# Mutating a minibinder against a Bacillus tail assembly chaperone

Target, a tail assembly chaperone from Bacillus: MFFEIEGKEYELKLTYKAISEINKKYKGGAQEIVSVAMLGDLEIFEDAIYYGLLHTEQGFTREKIQDALEKLMEKQVLTQEYIKKVIQEVITDHFFYQATAQKMKAKMLQKVEKENPDSKEMMEELLA

Starting minibinder: MEDLEELRKKFSPSTTKAFLDVFEVIEEFIEEAPEEYKPSYRRNNERFKKELIKRALRIARRR

This is the structural model for those sequences.
């Protein structure tokens, strides 16, 4: 996915270097990062953007990213749906984290389906 | 745990059981983590539990 900052659009993607930095911040590794990503709070959202821009080598600061986010807020683009989409496409769907995310969700849904099958569809929506 | 009590007041026993199933899986993942990471996992997972309940309450209001 693409993110506009300082008048240009850049692809958000995690390189090996970016993943190494995220893993230093979240000491629980992939399991912690996936868990935090499922929360959808603003810290992991900004991390997805910050680390997703590292490959551009433009040196964007957190402050410059927050300035760009204020513009999205003014345009009413910065919705909870947008935040979840960014986290999902940059972090959760990344091959490095995807296996952990799928394992956790599958185990949760398998238990729900076994013990309360009528609730599986609702829980799939809540865990998305 | 007060959020779970509110869930039980607003949802059926089967819906409440589905949340307990999910929470139990989360606890299993925490138990498998290295000891030094468990406090961070527990803190984040308590926030996750509250968020999941909030999402369920929002869905219930749409109906």
């Amino acid at each position: 996915m693409f993110f506009e900052i300082e008048g240009k659009e850049y692809e958000l993607k995690l390189t090996y270097k970016a993943i190494s930095e995220i893993n230093k911040k979240y000491k629980g590794g992939a399991q912690e990062i996936v868990s935090v990503a499922m929360l959808g709070d603003l810290e992991i959202f900004e991390d997805a953007i910050y680390y997703g821009l590292l490959h551009t080598e433009q040196g964007f600061t957190r402050e410059k990213i927050q300035d760009a986010l204020e513009k999205l807020m003014e345009k009413q683009v910065l919705t909870q749906e947008y935040i979840k989409k960014v986290i999902q496409e940059v972090i959760t769907d990344h091959f490095f984290y995807q296996a952990t995310a799928q394992k956790m969700k599958a185990k949760m849904l398998q238990k729900v389906e076994k013990e309360n099958p009528d609730s599986k569809e609702m829980m799939e929506e809540l865990l998305a | 745990m007060e959020d779970l009590e509110e869930l039980r007041k607003k949802f059926s026993p089967s819906t409440t059981k589905a949340f307990l199933d999910v929470f139990e899986v989360i606890e299993e993942f925490i138990e498998e983590a290295p000891e030094e990471y468990k406090p961070s996992y527990r803190r984040n997972n308590e926030r996750f539990k509250k968020e999941l309940i909030k999402r369920a309450l929002r869905i219930a209001r749409r109906r």

All structures and binding effects described here were predicted by computation, not measured.

## S14→E/F29→Y

The double mutation S14→E/F29→Y made no clear difference to the calculation, so the parent sequence stayed. Binder position 14, in helix 2, only grazed target N116 and S119 as either serine or glutamate. Further along that helix, tyrosine kept the packing of F29 against target Q31 and M104, but lost its contacts with K103 and K107 and its backbone hydrogen bond to Q31.

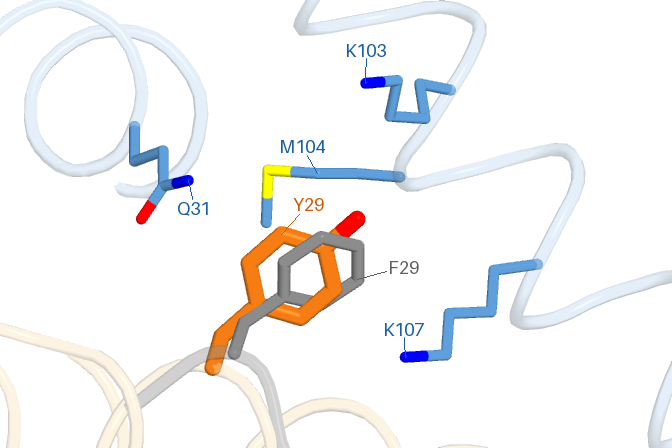
F29→Y beside target Q31, K103, M104 and K107, with the old side chain gray, the new one orange and the target's residues blue. Only one of the repeated predictions is pictured each time, with dashes for its possible hydrogen bonds; some don't hold up in repeat predictions, and the text doesn't count them.

## E28→D/N44→S

E28→D/N44→S was favored by the calculation and became the parent sequence. Shortening binder E28 in helix 2 cost a salt bridge to target K107. In helix 3, S44 kept the hydrogen bond to target E32 and now also packed against it, while binder S40 reached target K27 and binder Y41 traded its hydrogen bond to target G28 for bonds to Q31 and S35. The small serine may have let the helix settle closer, although neither mutation was tested alone.

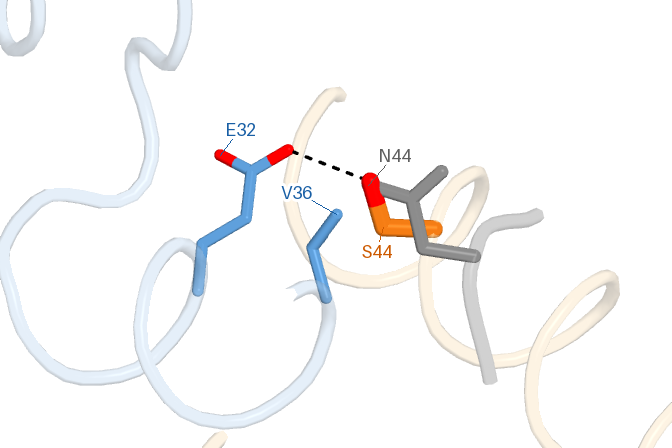
N44→S with target E32 and V36.

## V25→N/Y41→E

The V25→N/Y41→E variant was strongly disfavored and was discarded. It could not be placed reliably on the target, leaving only the old contacts as clues. Binder V25 had rested against target K107, M108 and K111, and binder Y41 against target Q31 and E32. Asparagine probably suited the methionine and lysine carbon chains poorly, and glutamate may have been repelled by E32.

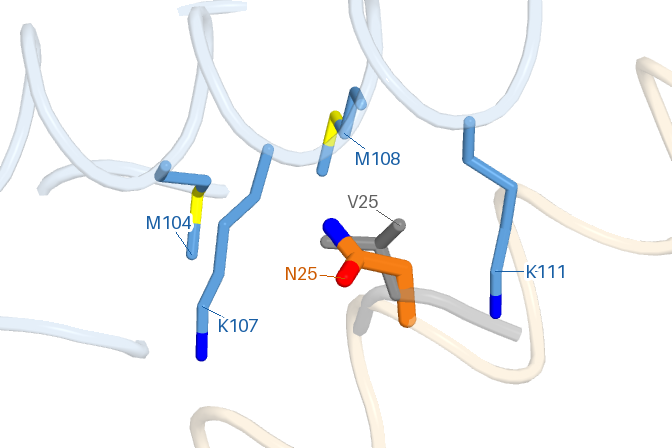
V25→N among target M104, K107, M108 and K111.

## S40→R/S44→Y

With S40→R/S44→Y in helix 3, the calculation favored the parent sequence, and the variant's binding mode was uncertain. Both serines had hydrogen-bonded to target E32, and S40 had also touched target K27. There may have been too little room for two large replacements.

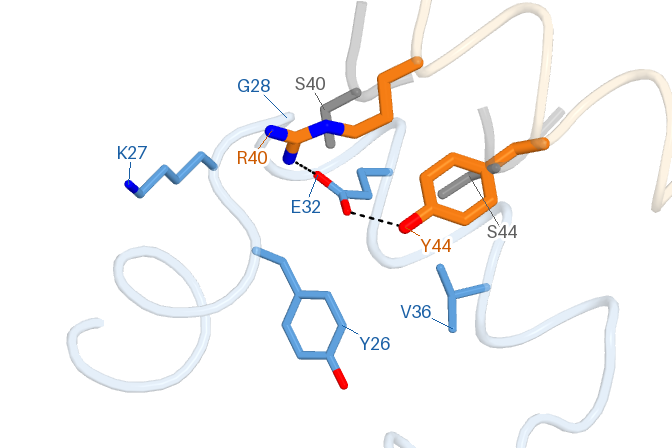
S40→R/S44→Y near target Y26, K27, G28, E32 and V36.

## E24→Q/E51→K

E24→Q/E51→K was neither favored nor disfavored, and was not kept. In helix 2, Q24 still lay against target K111 but could no longer form a salt bridge. In helix 3, K51 touched target L39 as glutamate had, suggesting that this contact depended on the carbon chain more than the charge.

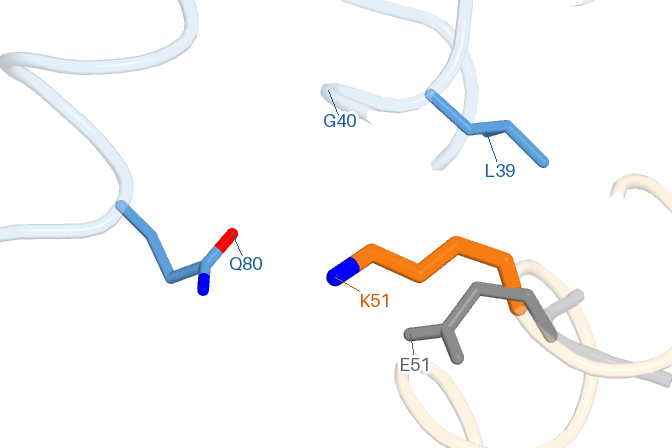
E51→K with target L39, G40 and Q80.

## K17→L/Y41→K

For K17→L/Y41→K, the calculation came out heavily against the variant, which had no dependable placement and was dropped. Leucine could not replace the salt bridge from binder K17, in helix 2, to target E115. Lysine at 41 might have complemented target E32, but it lacked the broad ring that had covered Q31 and E32, a plausible part of the loss.

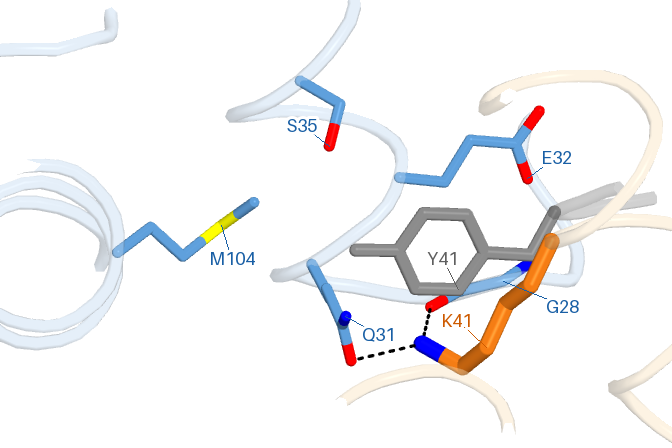
Y41→K beside target G28, Q31, E32, S35 and M104.

## V25→E/F29→L

The helix 2 pair V25→E/F29→L was disfavored, leaving the parent sequence in place. The new contacts could not be assigned with confidence. Glutamate brought a charge to where valine had met target M108, and leucine offered less surface than the ring that had spanned target Q31, K103, M104 and K107. Either could have loosened the packing.

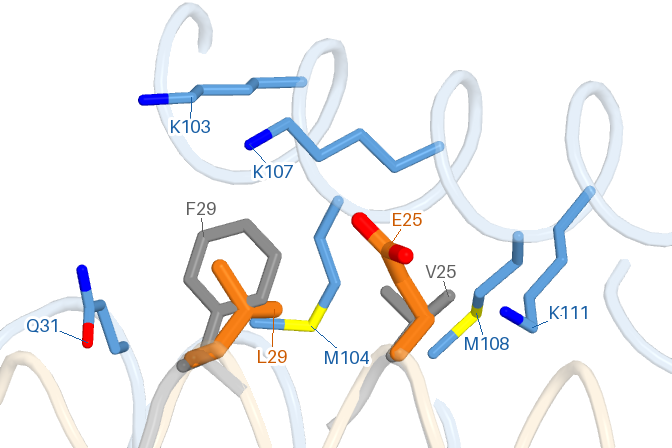
V25→E/F29→L laid onto the parent's pose, with target Q31, K103, M104, K107, M108 and K111.

## Y37→F/Y41→F/S44→N

Together, Y37→F/Y41→F/S44→N were disfavored by the calculation and set aside. No trustworthy arrangement of the complex emerged. In the parent, these helix 3 residues had lined the target from K27 to S35, with binder Y41 hydrogen-bonded to target Q31 and S35. Removing two ring hydroxyls while enlarging residue 44 may have disturbed that close fit.

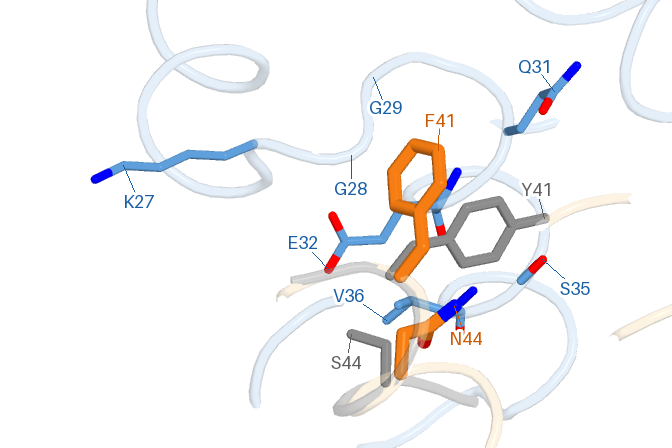
Y41→F/S44→N laid onto the parent's pose, near target K27, G28, Q31, E32 and S35.

## S14→T/K17→R/L52→I

The conservative set S14→T/K17→R/L52→I was disfavored and not carried forward. Its position on the target was unresolved. Binder S14 had hardly engaged the target, K17 had paired with target E115, and L52 in helix 3 had leaned on target L126. Threonine and isoleucine branch near the backbone, which can suit helices poorly, but the contacts offered no clear explanation.

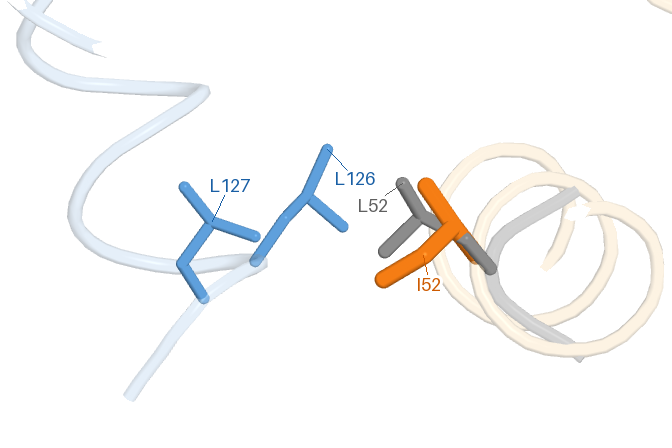
L52→I next to target L126 and L127.

## Y37→W/F48→L

Y37→W/F48→L came out about level with the parent sequence, which was retained. Tryptophan stayed against target G28 and G29 but left K27. Further along helix 3, L48 preserved the packing on target M38 and L39 and added S35, so an aromatic ring seemed dispensable at 48, at least in this pairing.

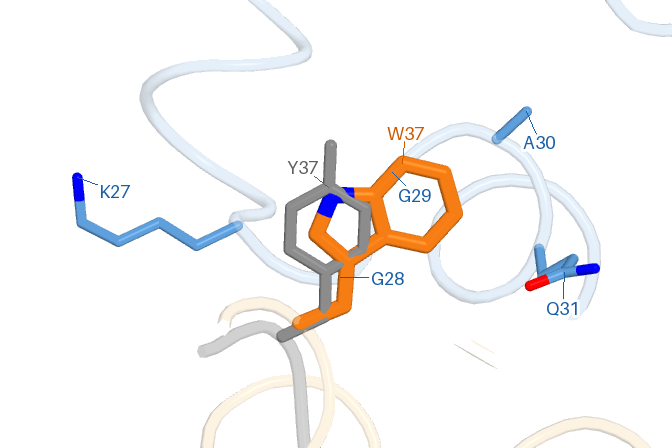
Y37→W along target K27, G28, G29, A30 and Q31.

## D21→Q/Y41→F

Given D21→Q/Y41→F, the calculation preferred the parent sequence. Glutamine in helix 2 removed a negative charge near target E115 while keeping the contacts with K111, E115 and N116. Binder F41 still covered target Q31 and E32 but lost the hydrogen bonds to Q31 and S35. Elsewhere, binder T15, K17 and E24 lost packing contacts, and these losses together may have outweighed any relief of repulsion.

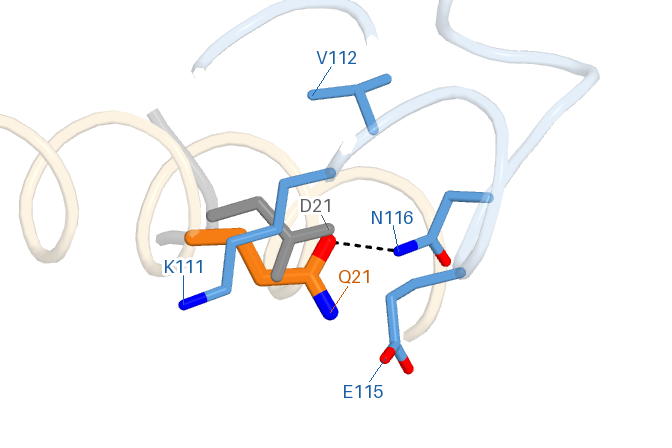
D21→Q with target K111, V112, E115 and N116.

## K17→N/A33→Q

K17→N/A33→Q was favored, giving a new parent sequence. Neither new side chain explained this directly: N17 gave up the salt bridge to target E115 and merely brushed N116, while Q33, in the loop before helix 3, only skimmed target E32. The binder shifted, however, and its S14 and T15 gained hydrogen bonds to target S119. The benefit may have come from this anchoring of the start of helix 2.

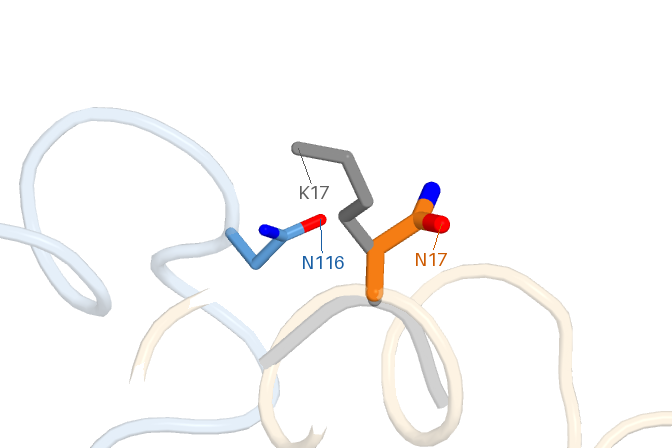
K17→N near target N116, with the old binder laid onto the new pose.

## S14→N/V25→W

The S14→N/V25→W variant was disfavored by a wide margin and abandoned. Binder N14 lost the hydrogen bonds that serine had made to target S119. Tryptophan kept target M108 and exchanged K107 for M104, while binder D21 came away from target V112 and E115. The bulky ring may have propped helix 2 off the surface, though its effect could not be separated from that of N14.

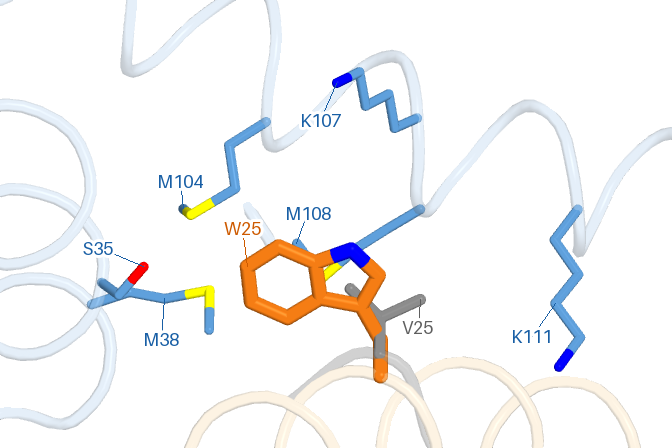
V25→W among target S35, M38, M104, K107, M108 and K111.

## Q33→A/Y41→F/S44→N

Combining Q33→A/Y41→F/S44→N gave a variant that the calculation disfavored, so the parent sequence stood. In the parent's shifted pose, binder Y41 had hydrogen-bonded to target E32 and binder S44 to target D41. Both bonds disappeared, leaving F41 against target Q31 and E32 and N44 against target V36, while A33 made no lasting contact. Losing those polar links was a possible cause.

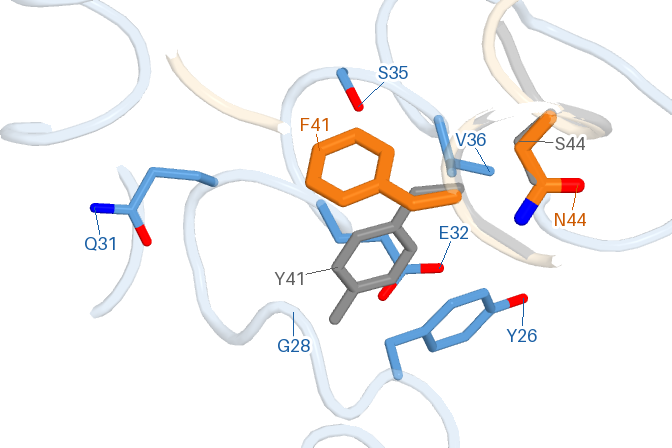
Y41→F/S44→N near target Q31, E32, S35 and V36, with the old binder laid onto the new pose.

## F19→V/F29→Y

F19→V/F29→Y, both in helix 2, found favor with the calculation and entered the parent sequence. Valine surrendered most of the packing of F19 against target M123 and L126, and the binder moved again. Residue 29 left target E32, S35 and V36 for Q31, M104 and K107, binder V25 regained target K111, and binder Q33 formed a hydrogen bond to target Q31. F29→Y had brought no gain alongside S14→E, so the benefit may have depended on V19 or on the mutations kept since then.

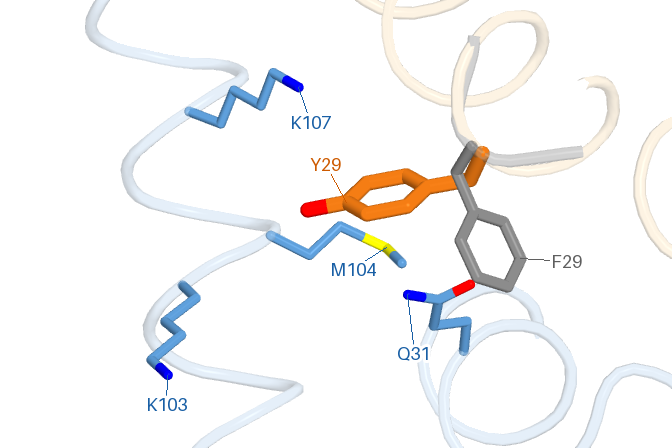
F29→Y with target Q31, K103, M104 and K107, the old binder laid onto the new pose.

## V22→M/R43→A/I59→V

The triple mutation V22→M/R43→A/I59→V was sharply disfavored and went no further. In helix 2, methionine kept target M108 and M123 and also reached L127. In helix 3, A43 lost a faint contact with target K25, and V59 exchanged target L126 for M122. Hydrogen bonds from binder S40 to target E32 and from binder R47 to target Y26 also vanished. The longer methionine may have unsettled the fit, or the shorter valine may have covered L126 too poorly.

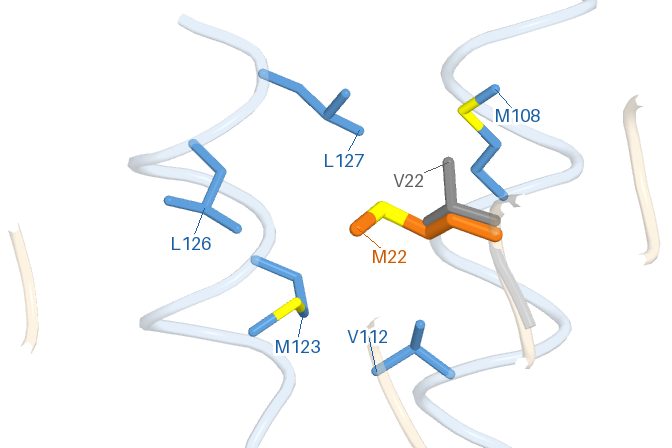
V22→M among target M108, V112, M123, L126 and L127.

## T15→N/Y41→F/E51→L

T15→N/Y41→F/E51→L was favored by the calculation and carried forward. Early in helix 2, N15 added a side-chain hydrogen bond to target S119 while keeping the backbone bond and the contact with M122. L51 stayed on target L39 and reached D41, an acidic neighbor that glutamate might have repelled. F41 lost the hydrogen bond to target Q31 but kept its packing. Since earlier variants containing Y41→F had been disfavored, that mutation may simply have been tolerated here.

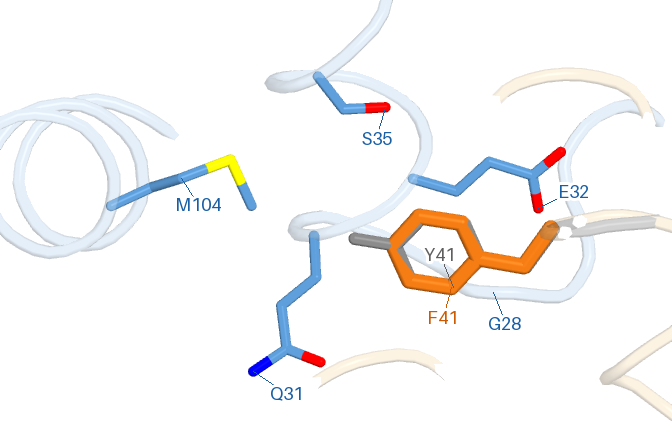
Y41→F beside target G28, Q31, E32, S35 and M104.

## The resulting design and what the target wants

The best design, which the calculation strongly favored over the starting minibinder, was: MEDLEELRKKFSPSNTNAVLDVFEVIEDYIEEQPEEYKPSFRRSNERFKKLLIKRALRIARRR

It carried T15→N/K17→N/F19→V/E28→D/F29→Y/A33→Q/Y41→F/N44→S/E51→L.

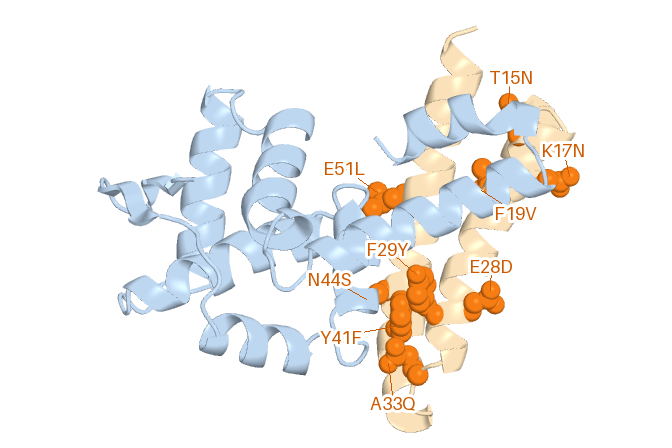
The whole final complex, with the target pale blue, the binder pale orange and the side chains that differ from the start as orange spheres.

Because mutations always came in groups, preferences at single positions remained inferences. On binder helix 2, the predictions favored compact nonpolar residues, V22 and V25, around target M108, and an aromatic ring at 29 against target Q31, M104 and K107. At the start of that helix, they favored small polar residues, S14 and N15, hydrogen-bonded to target S119.

On helix 3, the predictions favored serines at 40 and 44 beside target E32, and a ring at 41 across target Q31 and E32, with its hydroxyl dispensable in one combination. Hydrophobic residues at binder positions 48, 51, 52 and 59 covered target L39 and L126, flanked by salt bridges from binder R47 to target D41 and E43 and from binder R62 to target E125.

The variants to avoid, according to the predictions, had a polar or very large residue at binder position 25, a charge at 41, larger residues at 40 and 44, or methionine at 22 combined with shorter side chains at 43 and 59. Salt bridges from binder positions 17, 24 and 28 could each be lost without a net predicted penalty, suggesting that close fit mattered more along helix 2 than charge pairing.